# Side-chain swaps in a nanobody against a TusA family sulfurtransferase

The target, a TusA family sulfurtransferase from Pseudomonadota: MDFFMSDVQTIDARGKRCPMPVLMAKRAINEGALSSSLEIWVTDPSAPEDFETFARLEGHTVSWEQRDQMVAITLRLSSCAFGENP

The starting binder, a 121-residue nanobody: AVQLQASGGGFVQPGGSLRLSCAASGFDINDNIIGWFRQAPGKEREFVSSIFGLINYKNYADSVKGRFTISRDNSKNTVYLQMNSLRAEDTATYYCAKDSDDSDELVWAYWGQGTQVTVSS

This is the structural model for those sequences.
């Protein structure tokens, strides 16, 4: 495998219930995420709201899109807590 | 090293209140799920409440909903359990616990020593 991987690290949290998807994402960040963005696959309908809360409190940005039987959450990581929102 | 220290137990009359503390060291409580459990004599340990501070996610056993409140103070790395309207059946040893660091399932891998709560007239 060459290092042509996308700038997005993928975490499969389908089938996991709140709050496990967010805990899994936080663990990946703490372990030194390989890219500036995470894509988290979830099926728990409360997960998008949980990730909005997580992103707001930690200073990340979040978006999501519905894909058939799951939601793909994109979390763009920020290294700065001081007004780096845009 | 991961350590959890439960405290704040005591003797209280029915209808009274107590606040338990779970002081943690070796990890950040905000990044982990912390749970309260209790075990009465002759009974199995049962779940009481949990908190994932990172997103303010809180959970309660049905038997304590509306009477107990879980909270945390990140600056003291401490989780609290405010127990109001106490009943005789709340008498138990109370323990706090932390989730496993390496499981994709919620597993309570680390336990503190217990603190005794006795509700009696």
């Amino acid at each position: 495998m060459d290092f042509f991987m996308s700038d997005v690290q993928t975490i499969d949290a389908r089938g996991k219930r709140c709050p496990m998807p967010v805990l899994m994402a936080k663990r990946a960040i703490n372990e030194g995420a390989l890219s500036s963005s995470l894509e988290i696959w979830v099926t728990d309908p409360s997960a998008p709201e949980d990730f909005e809360t997580f992103a707001r409190l930690e200073g990340h940005t979040v978006s999501w899109e519905q894909r058939d039987q799951m939601v793909a959450i994109t979390l763009r990581l920020s290294s700065c807590a001081f007004g780096e929102n845009p | 090293a991961v350590q959890l220290q439960a405290s704040g137990g005591g003797f209280v009359q029915p209808g009274g209140s107590l606040r338990l503390s779970c002081a943690a060291s070796g990890f950040d409580i905000n990044d982990n799920i912390i749970g309260w459990f209790r075990q009465a004599p002759g009974k199995e340990r049962e779940f009481v409440s949990s908190i994932f501070g990172l997103i303010n996610y809180k959970n309660y056993a049905d038997s304590v909903k509306g009477r107990f409140t879980i909270s945390r103070d990140n600056s003291k790395n401490t989780v609290y359990l405010q127990m109001n309207s106490l009943r005789a059946e709340d008498t138990a040893t109370y323990y706090c616990a932390k989730d496993s660091d390496d499981s994709d399932e919620l597993v309570w891998a680390y336990w503190g020593q217990g603190t005794q709560v006795t509700v009696s007239s």

The site is mostly helical. The target offers a nonpolar surface made of P19, M20, V22, L23, M24 and F54, along with basic K16, K26 and R27 and acidic D50 and E58. The nanobody meets it with all three binding loops, CDR1 to CDR3. Residues are numbered sequentially along each chain, without an antibody numbering scheme.

All structures and binding outcomes here come from computational prediction rather than measurement. Each variant is made from, and compared with, the best design so far, called the parent.

## F52L+D99S+D101G

The F52L+D99S+D101G variant shows essentially unchanged predicted binding. In CDR2, F52 lies against target P19, V22 and L23, whereas leucine reaches only P19. In CDR3, S99 gives up a salt bridge to target R27, while G101 keeps its backbone hydrogen bond to that arginine. A new contact between binder Y57 and target D50 may offset the losses. The parent stays.

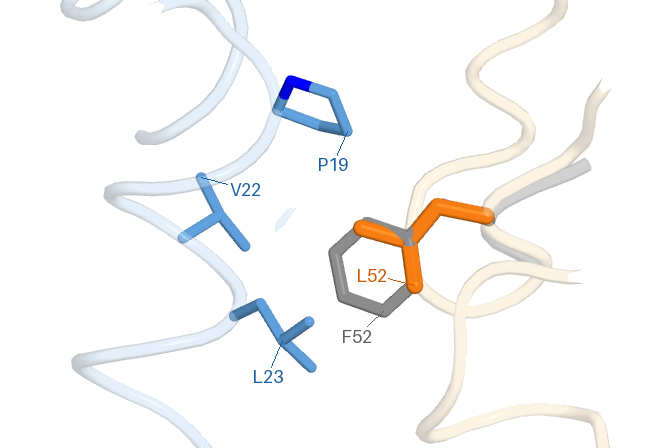
F52L, with the old side chain in gray, the new one in orange, and target P19, V22 and L23 in blue. The close-ups each come from a single predicted structure, whose polar contacts are dashed; a bond that most other predictions lack is treated as absent in the text.

## L54Y+I55V+D102N

The modelled grip of the L54Y+I55V+D102N variant on the target loosens. Y54 keeps leucine's contacts with target K26, F54 and E58, reaches target L57 and hydrogen-bonds to E58. However, the shorter V55 loses target T53 and F54, keeping only V22 and D50. Position 102 remains peripheral. Lost packing at 55 may outweigh the tyrosine's additions, and the swaps are dropped.

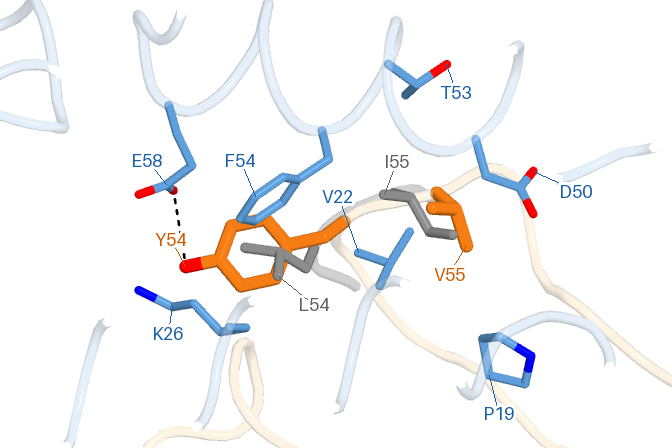
L54Y+I55V among target V22, K26, D50, T53, F54 and E58.

## S103E+E105W

The binder with S103E+E105W is a weaker predicted hit than the parent. Position 103 keeps its backbone hydrogen bond to target R27. Tryptophan at 105 rests against target K16 but cannot form the glutamate's salt bridge, which is the likelier source of the loss. Neither swap is kept.

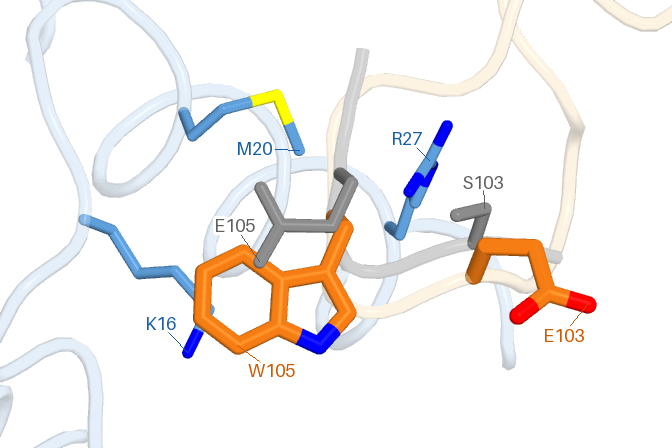
S103E+E105W with target K16, M20 and R27.

## D31E+D99E+S103E

Built from the parent, the D31E+D99E+S103E variant is predicted to be the stronger binder. In CDR1, E31 preserves the packing and salt bridge with target K26. E99 trades a salt bridge to target R27 for contact with target L23, perhaps helped by its extra methylene, and E103 retains the backbone bond to R27. No single swap can take the credit. All three pass into the new parent.

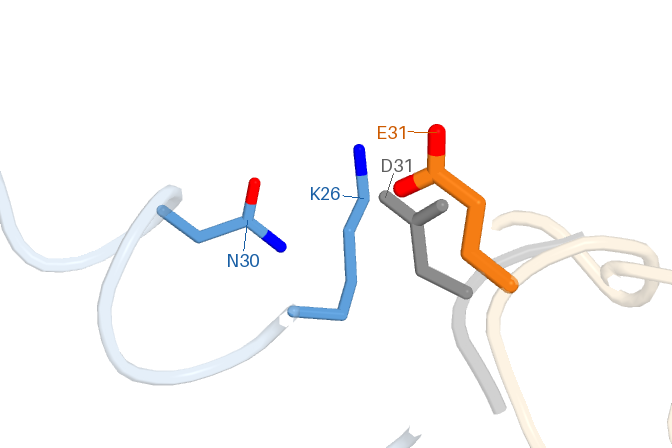
D31E beside target K26 and N30.

## F52M+L54F

The F52M+L54F variant shows far poorer predicted binding. M52 still meets target P19, V22 and L23. The binder's new F54 gains target V22 but loses E58, and binder E31 no longer lies against target K26. These modest shifts do not readily explain so large a drop. The parent is retained.

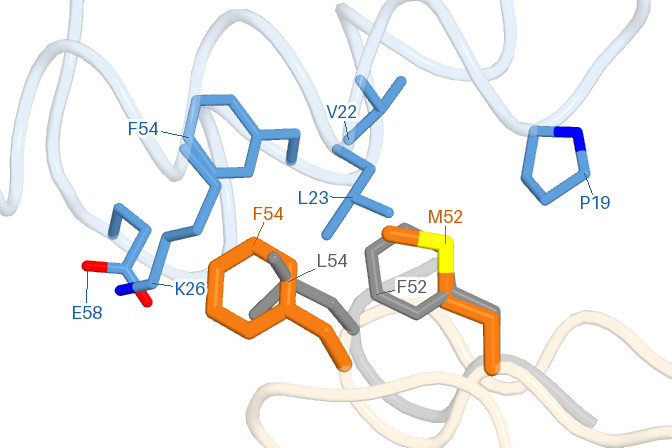
F52M+L54F with target P19, V22, L23, K26, F54 and E58.

## L54G

The predicted grip of the L54G variant loosens. Leucine spans target K26, F54 and E58, whereas glycine only grazes target F54 and L57. This lone swap suggests that leucine's bulk is useful, since it can cover both an aromatic ring and the hydrocarbon stems of charged residues. Glycine may also make CDR2 more flexible. L54 stays.

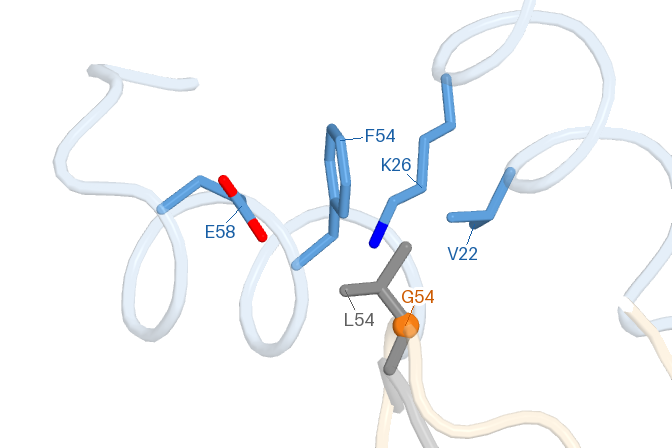
L54G near target V22, K26, F54 and E58.

## I55Q+D104Q

The binder with I55Q+D104Q is a much weaker computed hit than the parent. Before the swaps, I55 nestles among target V22, D50, T53 and F54, and D104 touches target M24. The variant cannot be placed reliably, so its contacts are unknown. A polar amide in the isoleucine's seat is a plausible cause, although the pair does not isolate it. Both swaps are discarded.

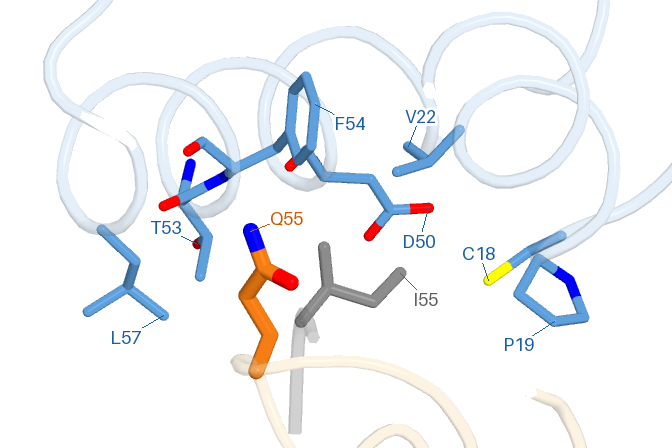
I55Q laid onto the parent's pose, with target V22, D50, T53 and F54.

## S100T+E105M+L106R

Made from the parent, the S100T+E105M+L106R variant is predicted to be by far the weaker binder. T100 keeps its backbone bond to target R27, but M105 abandons the salt bridge to target K16, and R106 only brushes target M20, which leucine covered.

The rest of CDR3 adjusts. Binder D101 gains a salt bridge to R27, E103 moves its backbone bond from R27 to K16, and E99 and D104 lose target L23 and M24. The new polar contacts apparently cannot repay these losses, and the parent stands.

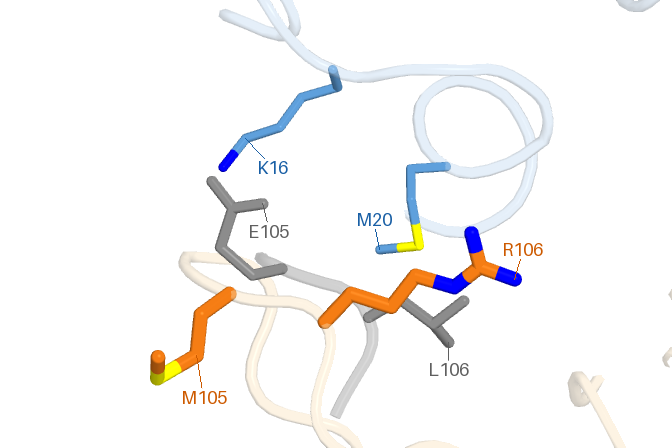
E105M+L106R beside target K16 and M20.

## I55R

The I55R variant shows much poorer predicted binding. Arginine might seem a good partner for target D50, one of isoleucine's neighbours, yet no dependable complex emerges. Isoleucine also contacts target V22, T53 and F54, and a long, charged side chain probably fits badly among them. A nearby opposite charge does not guarantee a useful salt bridge. I55 remains.

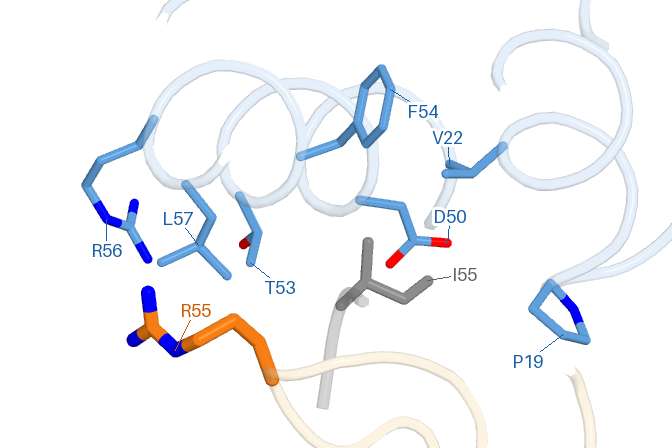
I55R laid onto the parent's pose, with target V22, D50, T53 and F54.

## F52V+D102Y+D104F

The computed grip of the F52V+D102Y+D104F variant loosens sharply. In the parent, F52 covers target P19, V22 and L23, D102 skims target R27, and D104 meets target M24. The variant's placement is too uncertain to give contacts. Shrinking the side chain at 52 could be responsible, as could exchanging two acids for bulky rings near basic target residues. None of these swaps is kept.

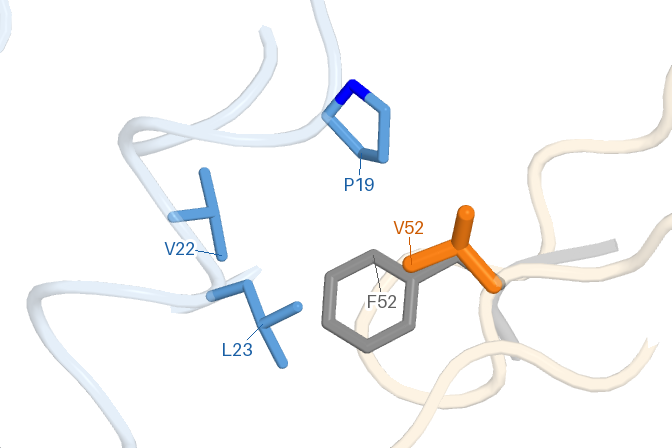
F52V with target P19, V22 and L23.

## E105D

The binder with E105D is a stronger predicted hit than the parent. Glutamate both lies against target K16 and forms a salt bridge with it, while aspartate keeps just the bridge. The contacts alone therefore do not explain the gain. One possibility is that the shorter acid gives up less freedom of movement when it pairs with the lysine. This variant becomes the parent.

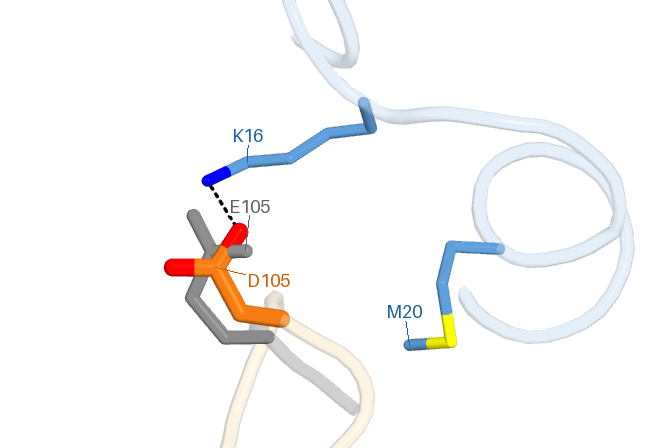
E105D beside target K16 and M20.

## K58R+D104T

Derived from that parent, the K58R+D104T variant is expected to be the stronger binder. Binder position 58 makes no lasting target contact as either residue. T104 keeps the contact with target M24 and adds packing and a hydrogen bond to target K16. Elsewhere, D101 gains a backbone bond to target R27, while E99 loses a salt bridge to R27 seen in this parent's model. Threonine is the likelier contributor, but it is not tested alone. Both swaps carry forward.

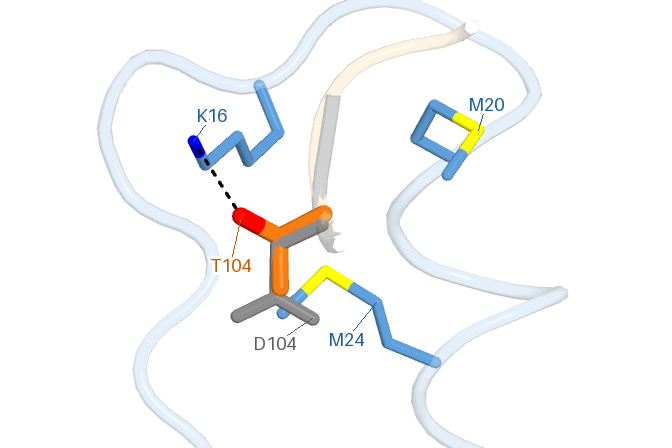
D104T with target K16, M20 and M24.

## I33M+L54D

The I33M+L54D variant shows far poorer computed binding. In the parent, I33 of CDR1 sits on target P19 and L23, and L54 on target K26, F54 and E58. No trustworthy arrangement is found after the swaps. Aspartate would bring a negative charge close to the target's F54 and E58, and methionine may fit less snugly than branched isoleucine. Either could matter, and both are dropped.

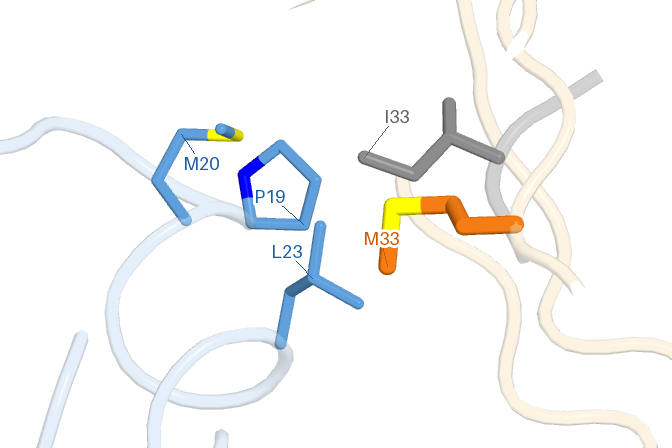
I33M near target P19, M20 and L23.

## L106N

The modelled grip of the L106N variant loosens greatly. Leucine rests on target M20, but the similarly sized, polar asparagine finds no stable partner. Binder S100 and E103 lose their backbone bonds to target R27, and T104 loses its hydrogen bond to target K16. E103 shifts to target K16 and M20, while binder K98 comes near the like charge of R27. Leucine, which stays, appears to hold the wider CDR3 loop in position.

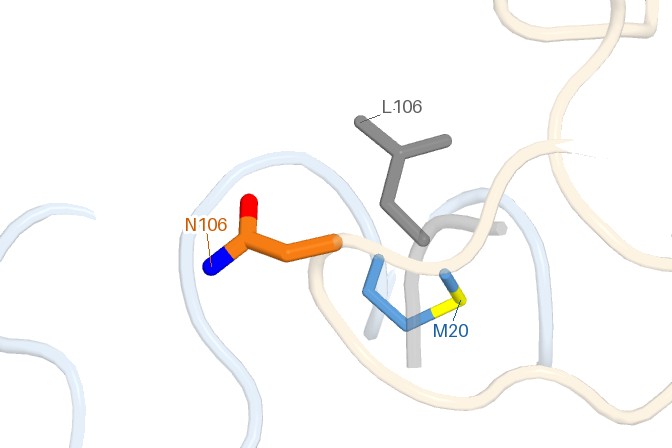
L106N beside target M20.

## I55Q

The binder with I55Q alone is a far weaker predicted hit than the parent. Isoleucine here contacts target P19, V22, D50, T53 and F54, and with glutamine the complex can no longer be modelled reliably. This swap is thus enough for a large loss without D104Q. Together with I55R, it suggests that the position needs a compact, nonpolar side chain. The parent is unchanged.

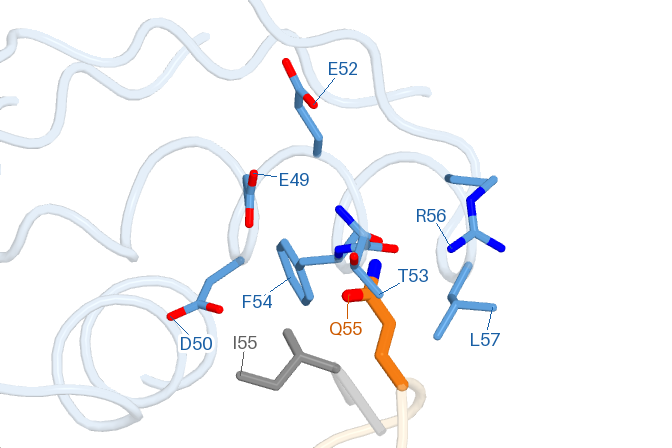
I55Q laid onto the parent's pose, near target D50, T53, F54 and L57.

## E31D+T104D+D105E

Built from the parent, the E31D+T104D+D105E variant is modelled as the weaker binder. All three swaps restore starting residues. D31 still touches target K26 but loses the salt bridge to it and a hydrogen bond to target N30. D104 keeps target M24 and lets go of K16, while E105 retains its salt bridge to that lysine. The result fits the earlier gains without separating them, and the parent stays.

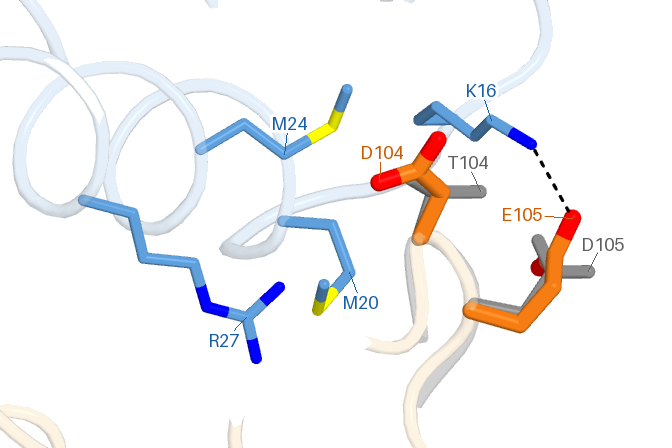
T104D+D105E with target K16, M20, M24 and R27.

## Y57M

The Y57M variant shows about the same predicted binding. Tyrosine in CDR2 lies against target loop residues C18 and P19, and methionine keeps only P19. The ring and its contact with C18 seem dispensable, at least when another nonpolar group covers the proline. With no clear gain, Y57 is retained.

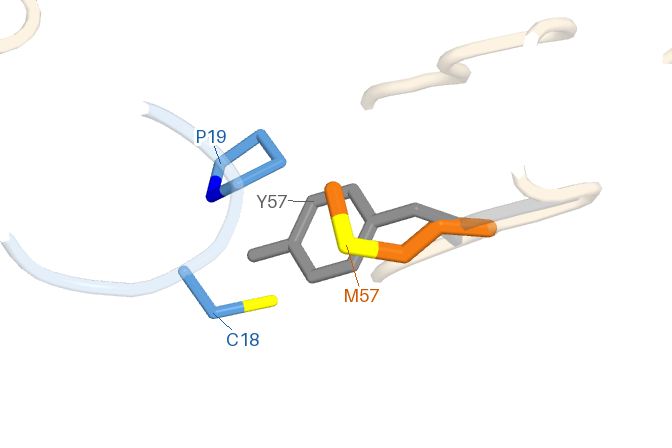
Y57M beside target C18 and P19.

## E99T+E103S+T104D

The predicted grip of the E99T+E103S+T104D variant loosens. E99 sits against target L23, whereas T99 only skims L23 and R27. S103 keeps its backbone bond to target R27, but binder D101 loses its own. D104 again gives up target K16 while holding M24. The thinner contacts at 99 and 104 may both contribute, and the swaps are set aside.

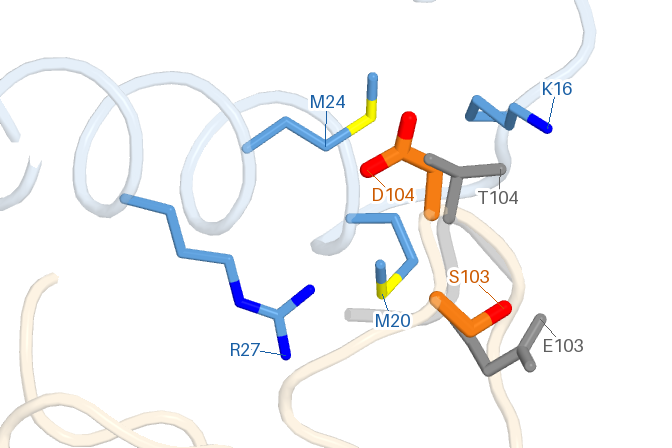
E103S+T104D with target K16, M20, M24 and R27.

## The resulting design: D31E+K58R+D99E+S103E+D104T+E105D

The best design overall is the parent formed by adding K58R+D104T. It is predicted to bind far better than the starting nanobody, and its interface is modelled with confidence.

Its sequence: AVQLQASGGGFVQPGGSLRLSCAASGFDINENIIGWFRQAPGKEREFVSSIFGLINYRNYADSVKGRFTISRDNSKNTVYLQMNSLRAEDTATYYCAKESDDETDLVWAYWGQGTQVTVSS

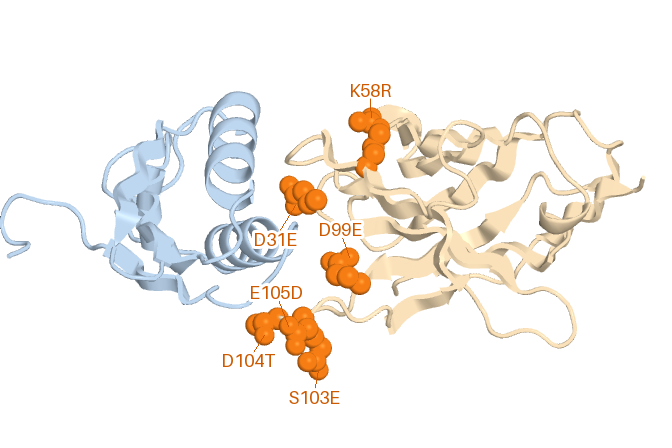
The final complex, with the target in pale blue, the binder in pale orange and side chains that differ from the start as orange spheres.

## What this target wants from a binder

The predictions favor a nonpolar core, with binder I55 among target P19, V22, T53 and F54, binder L54 against target K26 and F54, and binder L106 on target M20. Single swaps support all three. Binder I33 and F52 cover target P19 and L23, though they are changed only alongside other residues, and position 57 accepts methionine as well as tyrosine.

Around that core, they favor an acid at binder 105, preferably aspartate, paired with target K16. Grouped swaps also point to threonine at 104 for target K16 and M24, glutamate at 31 for target K26 and N30, and glutamate at 99 for target L23. Binder positions 100, 101 and 103 hold target R27 through backbone bonds, so loop shape probably matters more there than side-chain identity.

The predictions argue against glutamine or arginine at binder 55, a polar replacement at 106, removing the side chain at 54, and giving up the negative charge at 105.